# Reading an antibody interface with a DUF4911 protein

The target is a DUF4911 domain-containing protein, possibly a single domain of it. The antibody Fv sits over a helix, neighbouring strands and their loops, a site that mixes charged and hydrophobic side chains.

Target sequence: MQRPPVKYIVQIGDRYLSELIYYWLYYDKPCSLLYQSPQTEGVTAVKLVVDSDRAAEFLFRVKEKTGCKLYKVE

Starting heavy and light chains: VH: QVQLQESGPGLVKPSQTLSLTCSFSGFSLSTDGILYGWIRQPSGKGLEWLAYIGNKNFIAYNPSLKSRLTISKDTSKNQVSLKITSVTAADTAVYFCARDVRNYLDYWGQGTLVTVSS VL: DIQMTQSTSSLSASVGDRVTITCRASQRVYGSLAWYQQKPGKAVKLLIYYASRLQSGVPSRFSGSGSGTDYTLTISSLQQEDFATYFCQQSFVLPETFGQGTKLEIK

This is the structural model for those sequences.
């Protein structure tokens, strides 16, 4: 089911960046990942857009495995 | 064994700053992958998340209160603190600290009541 | 922000009953949902995380289910120690938000 685009900033610990990439590939690159620069030592911010169920499932899996926090943008 | 305990002033006058401290035992604030949060509950009302702080200076605030909140940590004392400026009667609540592990609050303190009254 | 609604504020039941407590999100939370137990004078206890996973040390009579916007907590055979207030919480997006709670009382 298609969804209106929703933008998130994902705040994820650097130790978990490999899991972010793993699930991004597993879900067949469901969205673009835009590096936002580290705002805090040891934490990476990534901007992404969720506009499909595949992107939403990718994001849920990442949260489940890493404990990352999301902010909604706009 | 993991334990959290809140400490607060009990009574605060309007317009002053409310300061809270959470003391941890049974683990270190230096542990990676853990966040420490503050949640409050006004009498007879629901829970409201206030802030998180992580072991690498990750900080997040509830946007509705962001301008009035300051969260900090002191790893040498194994403590996390919250300040709320310019308090009103609406800030009267039981304040809880809790530990966030993988997006869920697995240990909570017992809570400390703070009353804002003239 | 995502609003979490527990439509029942108070529920009466007897020991041995099967109890179901519901929680509805104003938007999909994709299973990023927890259930907590609150008793007066005690620390809040995590029961269920990721909608259906049982926290360590929690009795197996507790279970969680649901998807999308609709989630439930079930107690299969109510025990004396289960009389408490139960909250749901979404953890999908900040600010993380809680249901208003359902108080489970002795009939």
């Amino acid at each position: 089911m298609q969804r209106p685009p929703v933008k998130y900033i994902v705040q994820i610990g650097d130790r978990y960046l490999s899991e972010l990439i793993y699930y991004w590939l597993y879900y067949d690159k469901p969205c673009s990942l835009l590096y936002q620069s580290p705002q805090t030592e040891g934490v990476t911010a990534v901007k992404l857009v969720v506009d499909s169920d595949r992107a939403a499932e990718f994001l849920f899996r990442v949260k489940e495995k890493t404990g990352c926090k999301l902010y909604k943008v706009e | 064994q993991v334990q959290l305990q809140e400490s607060g002033p009990g009574l605060v006058k309007p317009s002053q700053t409310l300061s809270l401290t959470c003391s941890f035992s049974g683990f270190s604030l230096s542990t990676d992958g853990i966040l420490y949060g503050w949640i409050r509950q006004p009498s007879g009302k629901g829970l409201e998340w206030l802030a998180y702080i992580g072991n690498k200076n990750f900080i997040a605030y509830n946007p509705s209160l962001k301008s009035r909140l300051t969260i900090s940590k002191d790893t040498s004392k194994n403590q996390v603190s919250l300040k709320i400026t310019s308090v009103t009667a609406a800030d009267t609540a039981v304040y809880f600290c809790a530990r966030d592990v993988r997006n869920y609050l697995d240990y909570w303190g017992q809570g400390t009541l703070v009353t804002v009254s003239s | 922000d995502i609003q979490m609604t527990q439509s029942t504020s108070s529920l009466s039941a007897s020991v041995g009953d099967r109890v179901t407590i519901t929680c509805r999100a104003s938007q999909r939370v994709y299973g990023s949902l927890a259930w907590y137990q609150q008793k007066p004078g005690k620390a809040v206890k995590l029961l269920i995380y990721y909608a259906s996973r049982l926290q360590s040390g929690v009795p197996s009579r507790f279970s969680g289910s649901g998807s999308g916007t609709d989630y439930t907590l079930t107690i299969s055979s109510l025990q004396q120690e289960d009389f408490a207030t139960y909250f749901c919480q979404q953890s999908f997006v900040l600010p993380e938000t809680f249901g208003q709670g359902t108080k489970l009382e002795i009939k």

Every structure and every effect described here is computed rather than measured. Numbering runs sequentially along each chain, not by an antibody scheme. Residues marked heavy or light are the binder's, and all others are the target's.

## 1. Heavy K56D and heavy R102K

What do heavy K56D and R102K do to predicted binding? They improve it. Heavy Arg102 in CDR-H3 only grazes the target, whereas lysine packs against Lys65 and hydrogen-bonds to its backbone. Heavy position 56 in CDR-H2 stays at the fringe, and light Tyr30 loses a hydrogen bond to Arg3. The lysine's fit may explain the gain, but neither change is tested alone. Both carry forward.

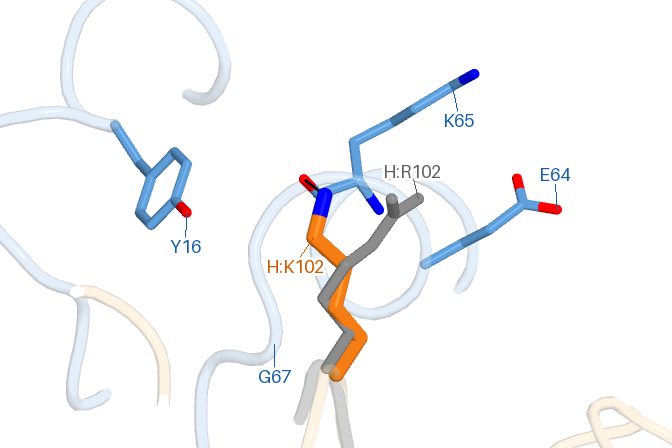
Heavy R102K, with the old side chain gray, the new one orange, and target Tyr16, Glu64, Lys65 and Gly67 blue. Here and below, any dashes link polar atoms that lie close in one sampled model; the discussion ignores those that don't recur across predictions.

## 2. Light L94F

Is there any binding penalty from light L94F? Yes, a penalty is predicted. Light Leu94 in CDR-L3 rests against target Lys69 and Tyr71. Phenylalanine preserves the Tyr71 contact and the backbone hydrogen bond with Leu70 but leaves Lys69, a plausible source of the cost. Leucine stays.

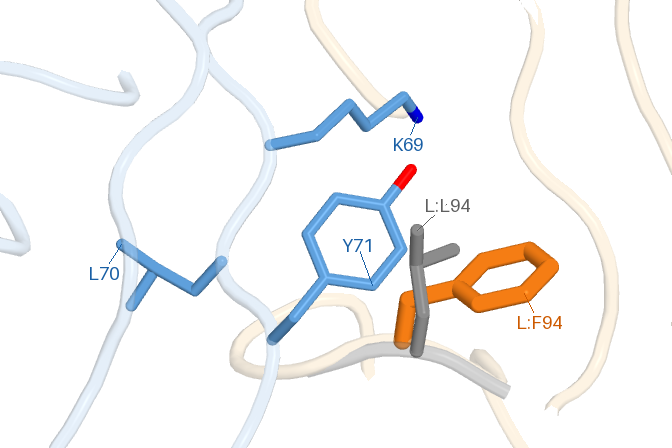
Light L94F beside target Lys69, Leu70 and Tyr71.

## 3. Heavy L35W and light F92I

Is predicted binding lower or higher after heavy L35W and light F92I? Much lower. In CDR-H1, tryptophan meets target Lys69 as leucine does. In CDR-L3, isoleucine keeps Lys63 packing and reaches Phe60, but gives up the ring's contacts with Tyr8, Leu59 and Leu70 and the backbone hydrogen bond to Lys63. CDR-H3 contacts also shift. A poorly filled hydrophobic patch may be responsible, though tryptophan's bulk could contribute. Neither change is kept.

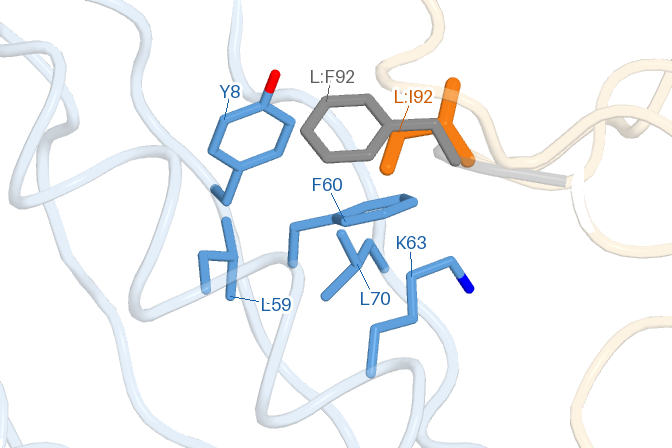
Light F92I with target Tyr8, Leu59, Phe60, Lys63 and Leu70.

## 4. Heavy Y52F

Does heavy Y52F improve recognition of the target? No, predicted recognition is about the same. Either ring at this CDR-H2 position lies against target Lys69, suggesting that the hydroxyl adds little. Tyrosine stays.

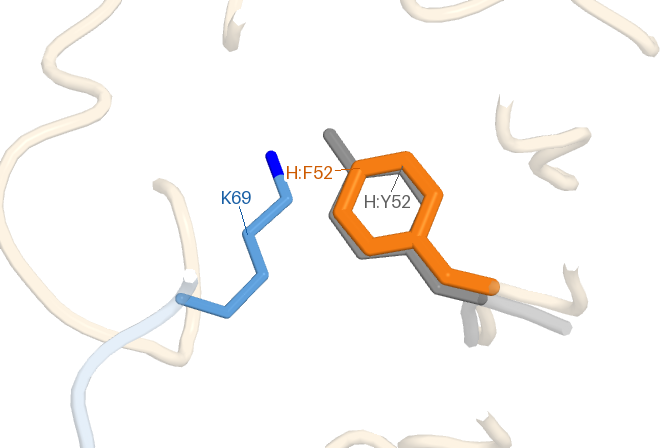
Heavy Y52F next to target Lys69.

## 5. Heavy G33Q

What does heavy G33Q do to modelled binding? Essentially nothing. Heavy Gly33 in CDR-H1 hardly reaches target Tyr16, while glutamine packs against it and hydrogen-bonds to it through the backbone. Meanwhile, heavy Lys102 loses its hold on Lys65, so gain and loss may cancel. The change is dropped.

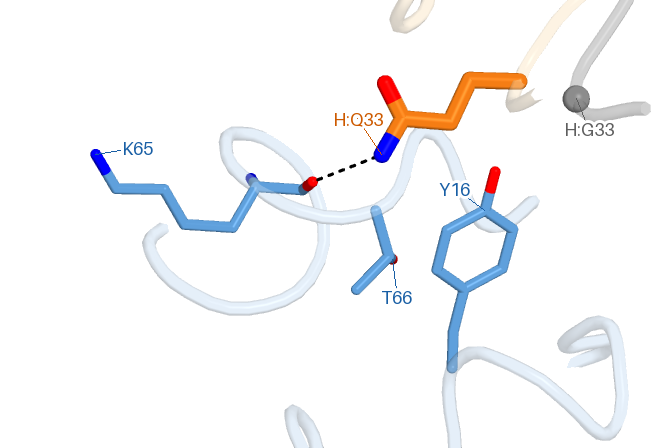
Heavy G33Q with target Tyr16, Lys65 and Thr66.

## 6. Heavy N57Q

Does heavy N57Q carry a binding penalty? None is predicted, and no bonus either. This CDR-H2 asparagine brushes target Thr40. The longer glutamine also skims Glu41 and Val43, apparently too lightly to matter. Asparagine remains.

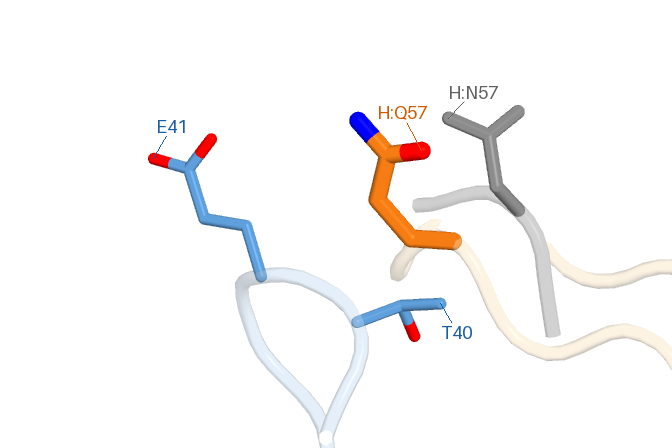
Heavy N57Q near target Thr40 and Glu41.

## 7. Heavy Y61A

Is computed binding lower or higher after heavy Y61A? Neither; it is essentially the same. Tyrosine and alanine both have only marginal contact with target Tyr71, so this CDR-H2 ring seems to offer the interface little. The best design so far stands.

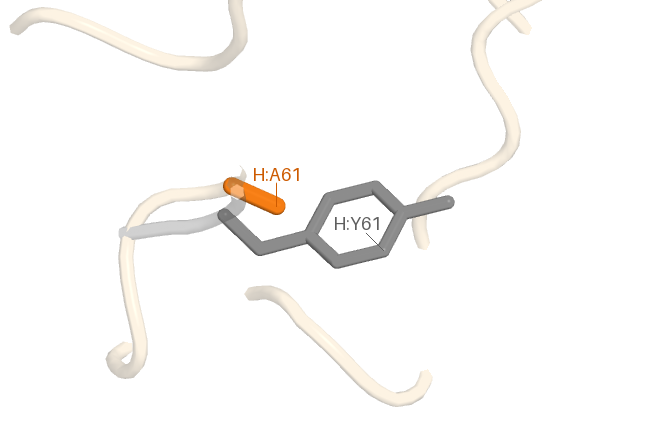
Heavy Y61A, with no target residue close enough to draw.

## 8. Light F92N

Does light F92N confer better recognition? No, predicted recognition worsens. The small, polar asparagine gives up packing with target Tyr8, Leu59, Lys63 and Leu70, along with the backbone hydrogen bond to Lys63. Heavy Asn103 also loses its bond to the Lys63 backbone. Made alone, this change suggests that the patch needs a large hydrophobic partner. Phenylalanine stays.

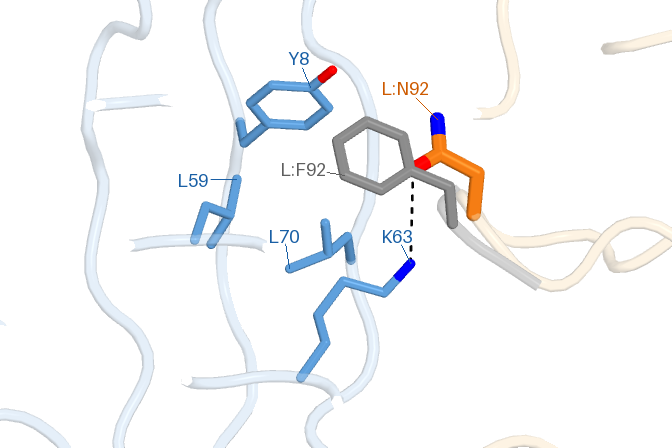
Light F92N with target Tyr8, Leu59, Lys63 and Leu70.

## 9. Heavy F58D and light Y30Q

How do heavy F58D and light Y30Q affect predicted binding? They impair it. Heavy Phe58 in CDR-H2 spans target Gln11, Val43 and Lys69, while aspartate retains only Val43. In CDR-L1, glutamine loses the tyrosine's packing against Ala56. Placing a charge against nonpolar valine may be costly, but the two effects cannot be separated. Both changes are dropped.

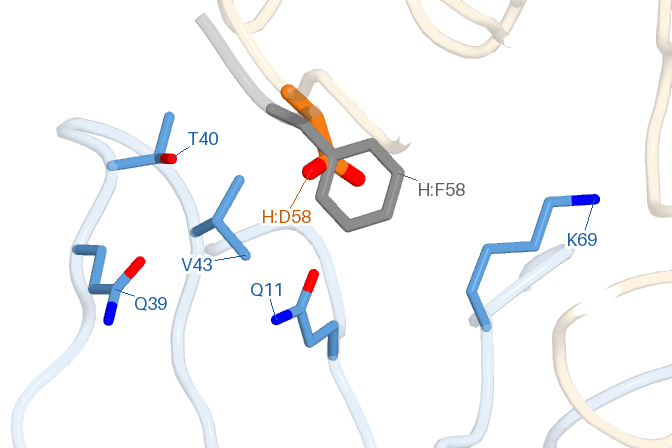
Heavy F58D with target Gln11, Gln39, Thr40, Val43 and Lys69.

## 10. Heavy F58L

Is there a binding cost to heavy F58L? None is expected, nor any gain. Leucine no longer reaches target Lys69 but still covers Gln11 and Val43. A hydrophobic side chain therefore seems sufficient here, aromatic or not. Phenylalanine is retained.

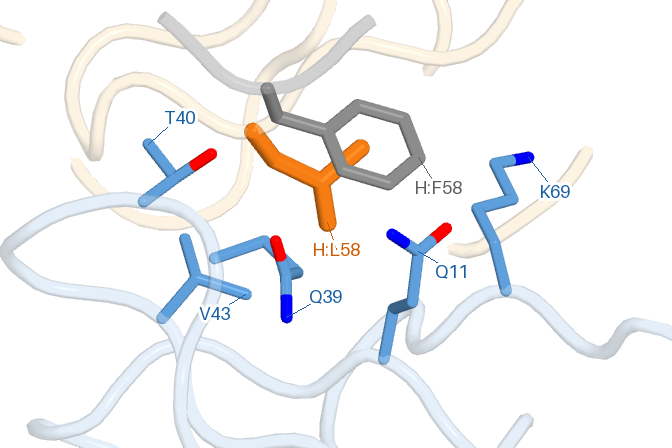
Heavy F58L with target Gln11, Gln39, Thr40, Val43 and Lys69.

## 11. Light S91M

Is predicted binding lower or higher after light S91M? Higher. Either residue at this CDR-L3 position hydrogen-bonds to target Lys63 through its backbone. The new packing appears elsewhere, between heavy Lys102 and Gly67 and between light Glu96 and Lys69, while light Arg28 slips off Arg3. Methionine may help settle the surrounding loops, since its own target contacts do not explain the gain. It carries forward.

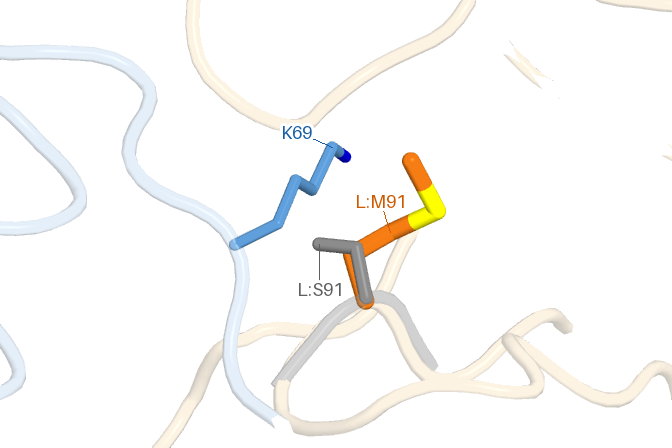
Light S91M near target Lys69.

## 12. Heavy N103D and light M91G

Do heavy N103D and light M91G improve recognition? No, modelled recognition worsens greatly. Heavy Asn103 in CDR-H3 hydrogen-bonds to target Lys63 and Lys69 and to the backbone of Lys63 and Cys68. Aspartate forms salt bridges with those lysines but loses the backbone bonds and Gly67 packing. Light Gly91 keeps its backbone bond, yet light Phe92 loses Leu59 and light Glu96 stops packing against Lys69.

Burying another acid may cost more than its salt bridges return, and glycine may loosen CDR-L3. The variant cannot distinguish these causes, and neither change is kept.

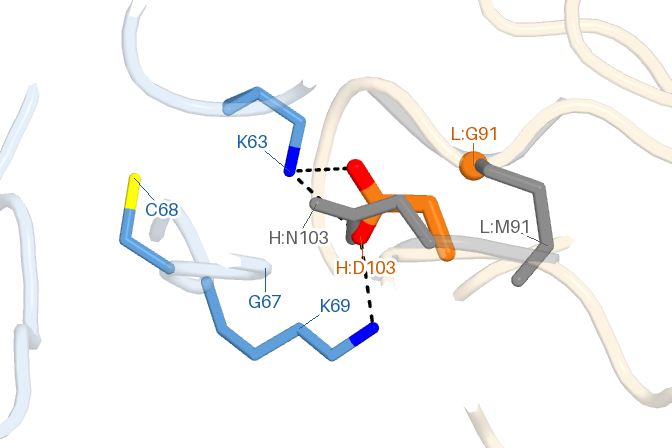
Heavy N103D and light M91G with target Lys63, Gly67, Cys68 and Lys69.

## 13. Heavy K102R and light L94E

What do heavy K102R and light L94E do to predicted binding? They impair it severely. Arginine gives up the lysine's bond to the target Lys65 backbone and its packing with Lys65 and Gly67. Glutamate preserves the leucine's contacts, but heavy Leu35 parts from Lys69 and light Phe92 from Leu59. A looser CDR-H3 and a charge in a packed position could both contribute. Both changes are discarded.

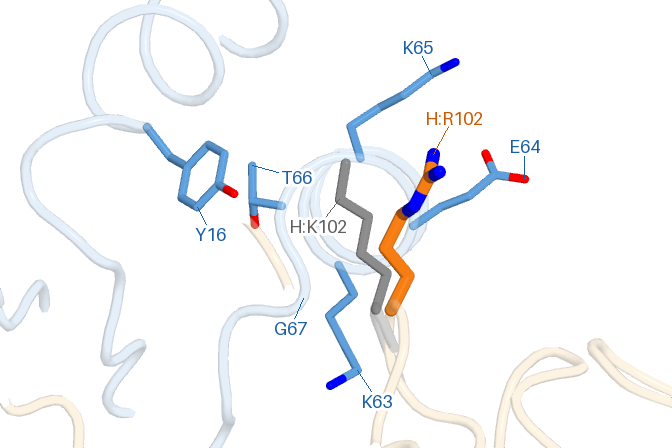
Heavy K102R with target Tyr16 and Lys63 through Gly67.

## 14. Light Y30D

Is there any binding penalty from light Y30D? None; the prediction is a bonus. In the best design so far, light Tyr30 in CDR-L1 hydrogen-bonds to target Arg3 and leans on Ala56. Aspartate trades these contacts for a salt bridge with Arg3. Light Arg28 regains its packing there, while light Val93 loses Tyr71 and Lys72. Charge pairing appears to be worth more than the ring, and aspartate carries forward.

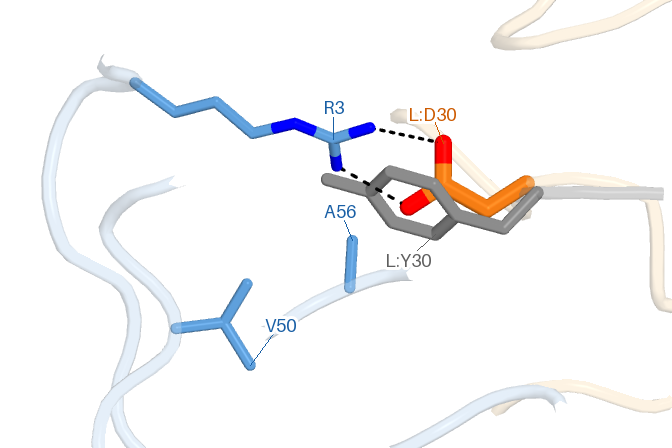
Light Y30D with target Arg3, Val50 and Ala56.

## 15. Light Q27E

Is expected binding lower or higher after light Q27E? Neither; it stays about level. The CDR-L1 hydrogen bond to target Lys72 becomes a salt bridge, perhaps offering little extra once competition from water is considered. Glutamine stays.

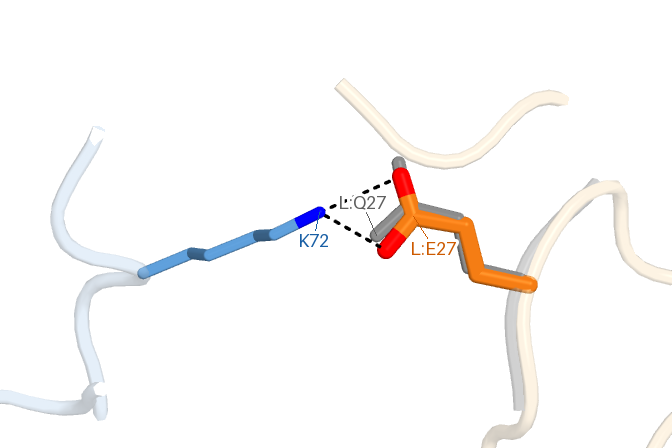
Light Q27E beside target Lys72.

## 16. Light L94F

Does light L94F improve recognition in the best design so far? No, predicted recognition is essentially unaffected. Unlike in variant 2, phenylalanine now preserves packing with target Lys69 as well as Tyr71, plus the Leu70 backbone bond. That may be why the earlier penalty disappears: a change's effect can depend on its surroundings. Leucine is retained.

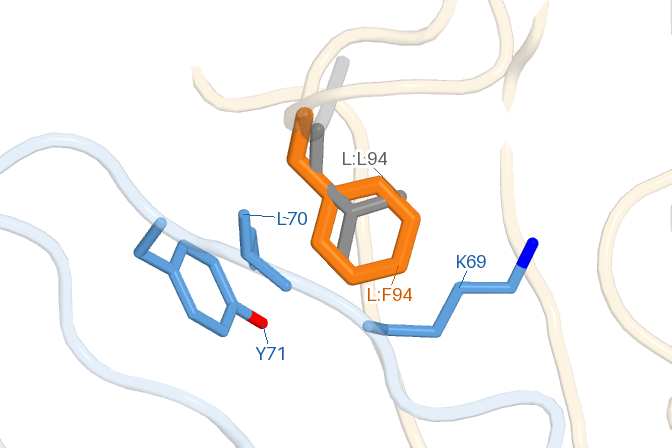
Light L94F with target Lys69, Leu70 and Tyr71.

## 17. Heavy N103S and light R53Y

How do heavy N103S and light R53Y affect computed binding? They leave it about the same. Serine hydrogen-bonds to target Lys63 and Lys69, without the asparagine's bonds to the target backbone. In CDR-L2, tyrosine replaces a salt bridge to Glu64 with a hydrogen bond and packing, and removes a positive charge near Arg61. Light Tyr50 gains contact with Lys63 as light Phe92 loses its hydrogen bond there. These trades may balance, and neither change is kept.

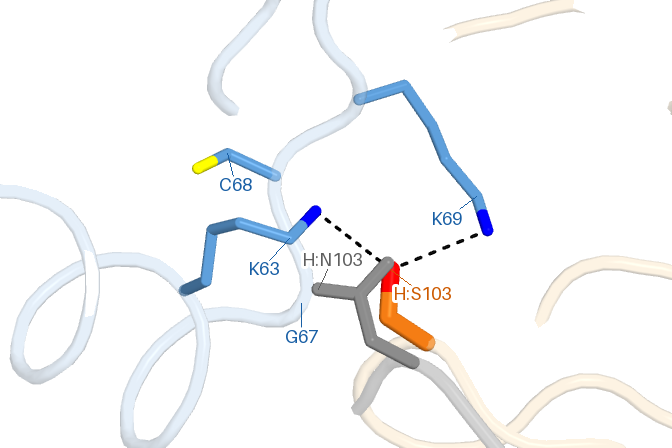
Heavy N103S with target Lys63, Gly67, Cys68 and Lys69.

## The resulting design

The best design overall is variant 14, which carries heavy K56D and R102K with light S91M and Y30D. Its predicted binding is far better than the starting design's, and its interface is modelled with confidence.

Final heavy and light chains: VH: QVQLQESGPGLVKPSQTLSLTCSFSGFSLSTDGILYGWIRQPSGKGLEWLAYIGNDNFIAYNPSLKSRLTISKDTSKNQVSLKITSVTAADTAVYFCARDVKNYLDYWGQGTLVTVSS VL: DIQMTQSTSSLSASVGDRVTITCRASQRVDGSLAWYQQKPGKAVKLLIYYASRLQSGVPSRFSGSGSGTDYTLTISSLQQEDFATYFCQQMFVLPETFGQGTKLEIK

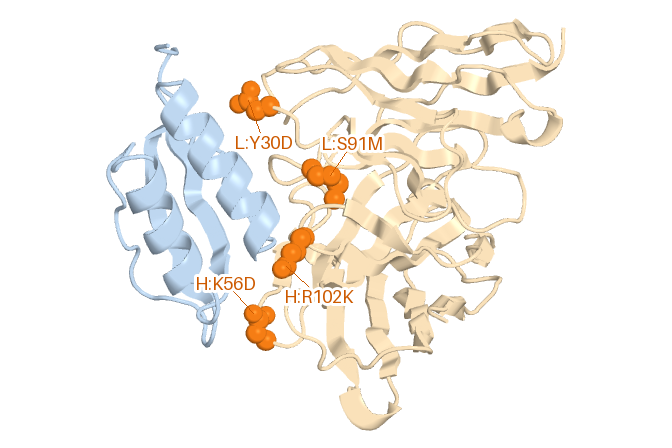
The whole final complex, with the target pale blue, the binder pale orange and side chains that differ from the start as orange spheres.

## What this target wants from a binder

The predictions favor a hydrophobic CDR-L3. Light Phe92 covers target Tyr8, Leu59, Lys63 and Leu70, and light Leu94 lies against Lys69 and Tyr71 while pairing with the Leu70 backbone. Methionine is preferred at light 91, probably for indirect support.

Target Lys69 is a hub, packed by heavy Leu35, Tyr52 and Phe58 and salt-bridged to heavy Asp100 and light Glu96. Heavy 52 tolerates phenylalanine, and heavy 58 tolerates leucine. In CDR-H3, the favored designs have lysine at heavy 102 and a neutral hydrogen-bonding residue at heavy 103, although neither position is varied alone.

An acid is favored at light 30, opposite Arg3, but a new salt bridge does not guarantee a gain, as light 27 shows. The predictions argue against shrinking light Phe92. Less certainly, because those changes come in pairs, they also discourage tryptophan at heavy 35, glycine at light 91, and acids at heavy 58, heavy 103 or light 94.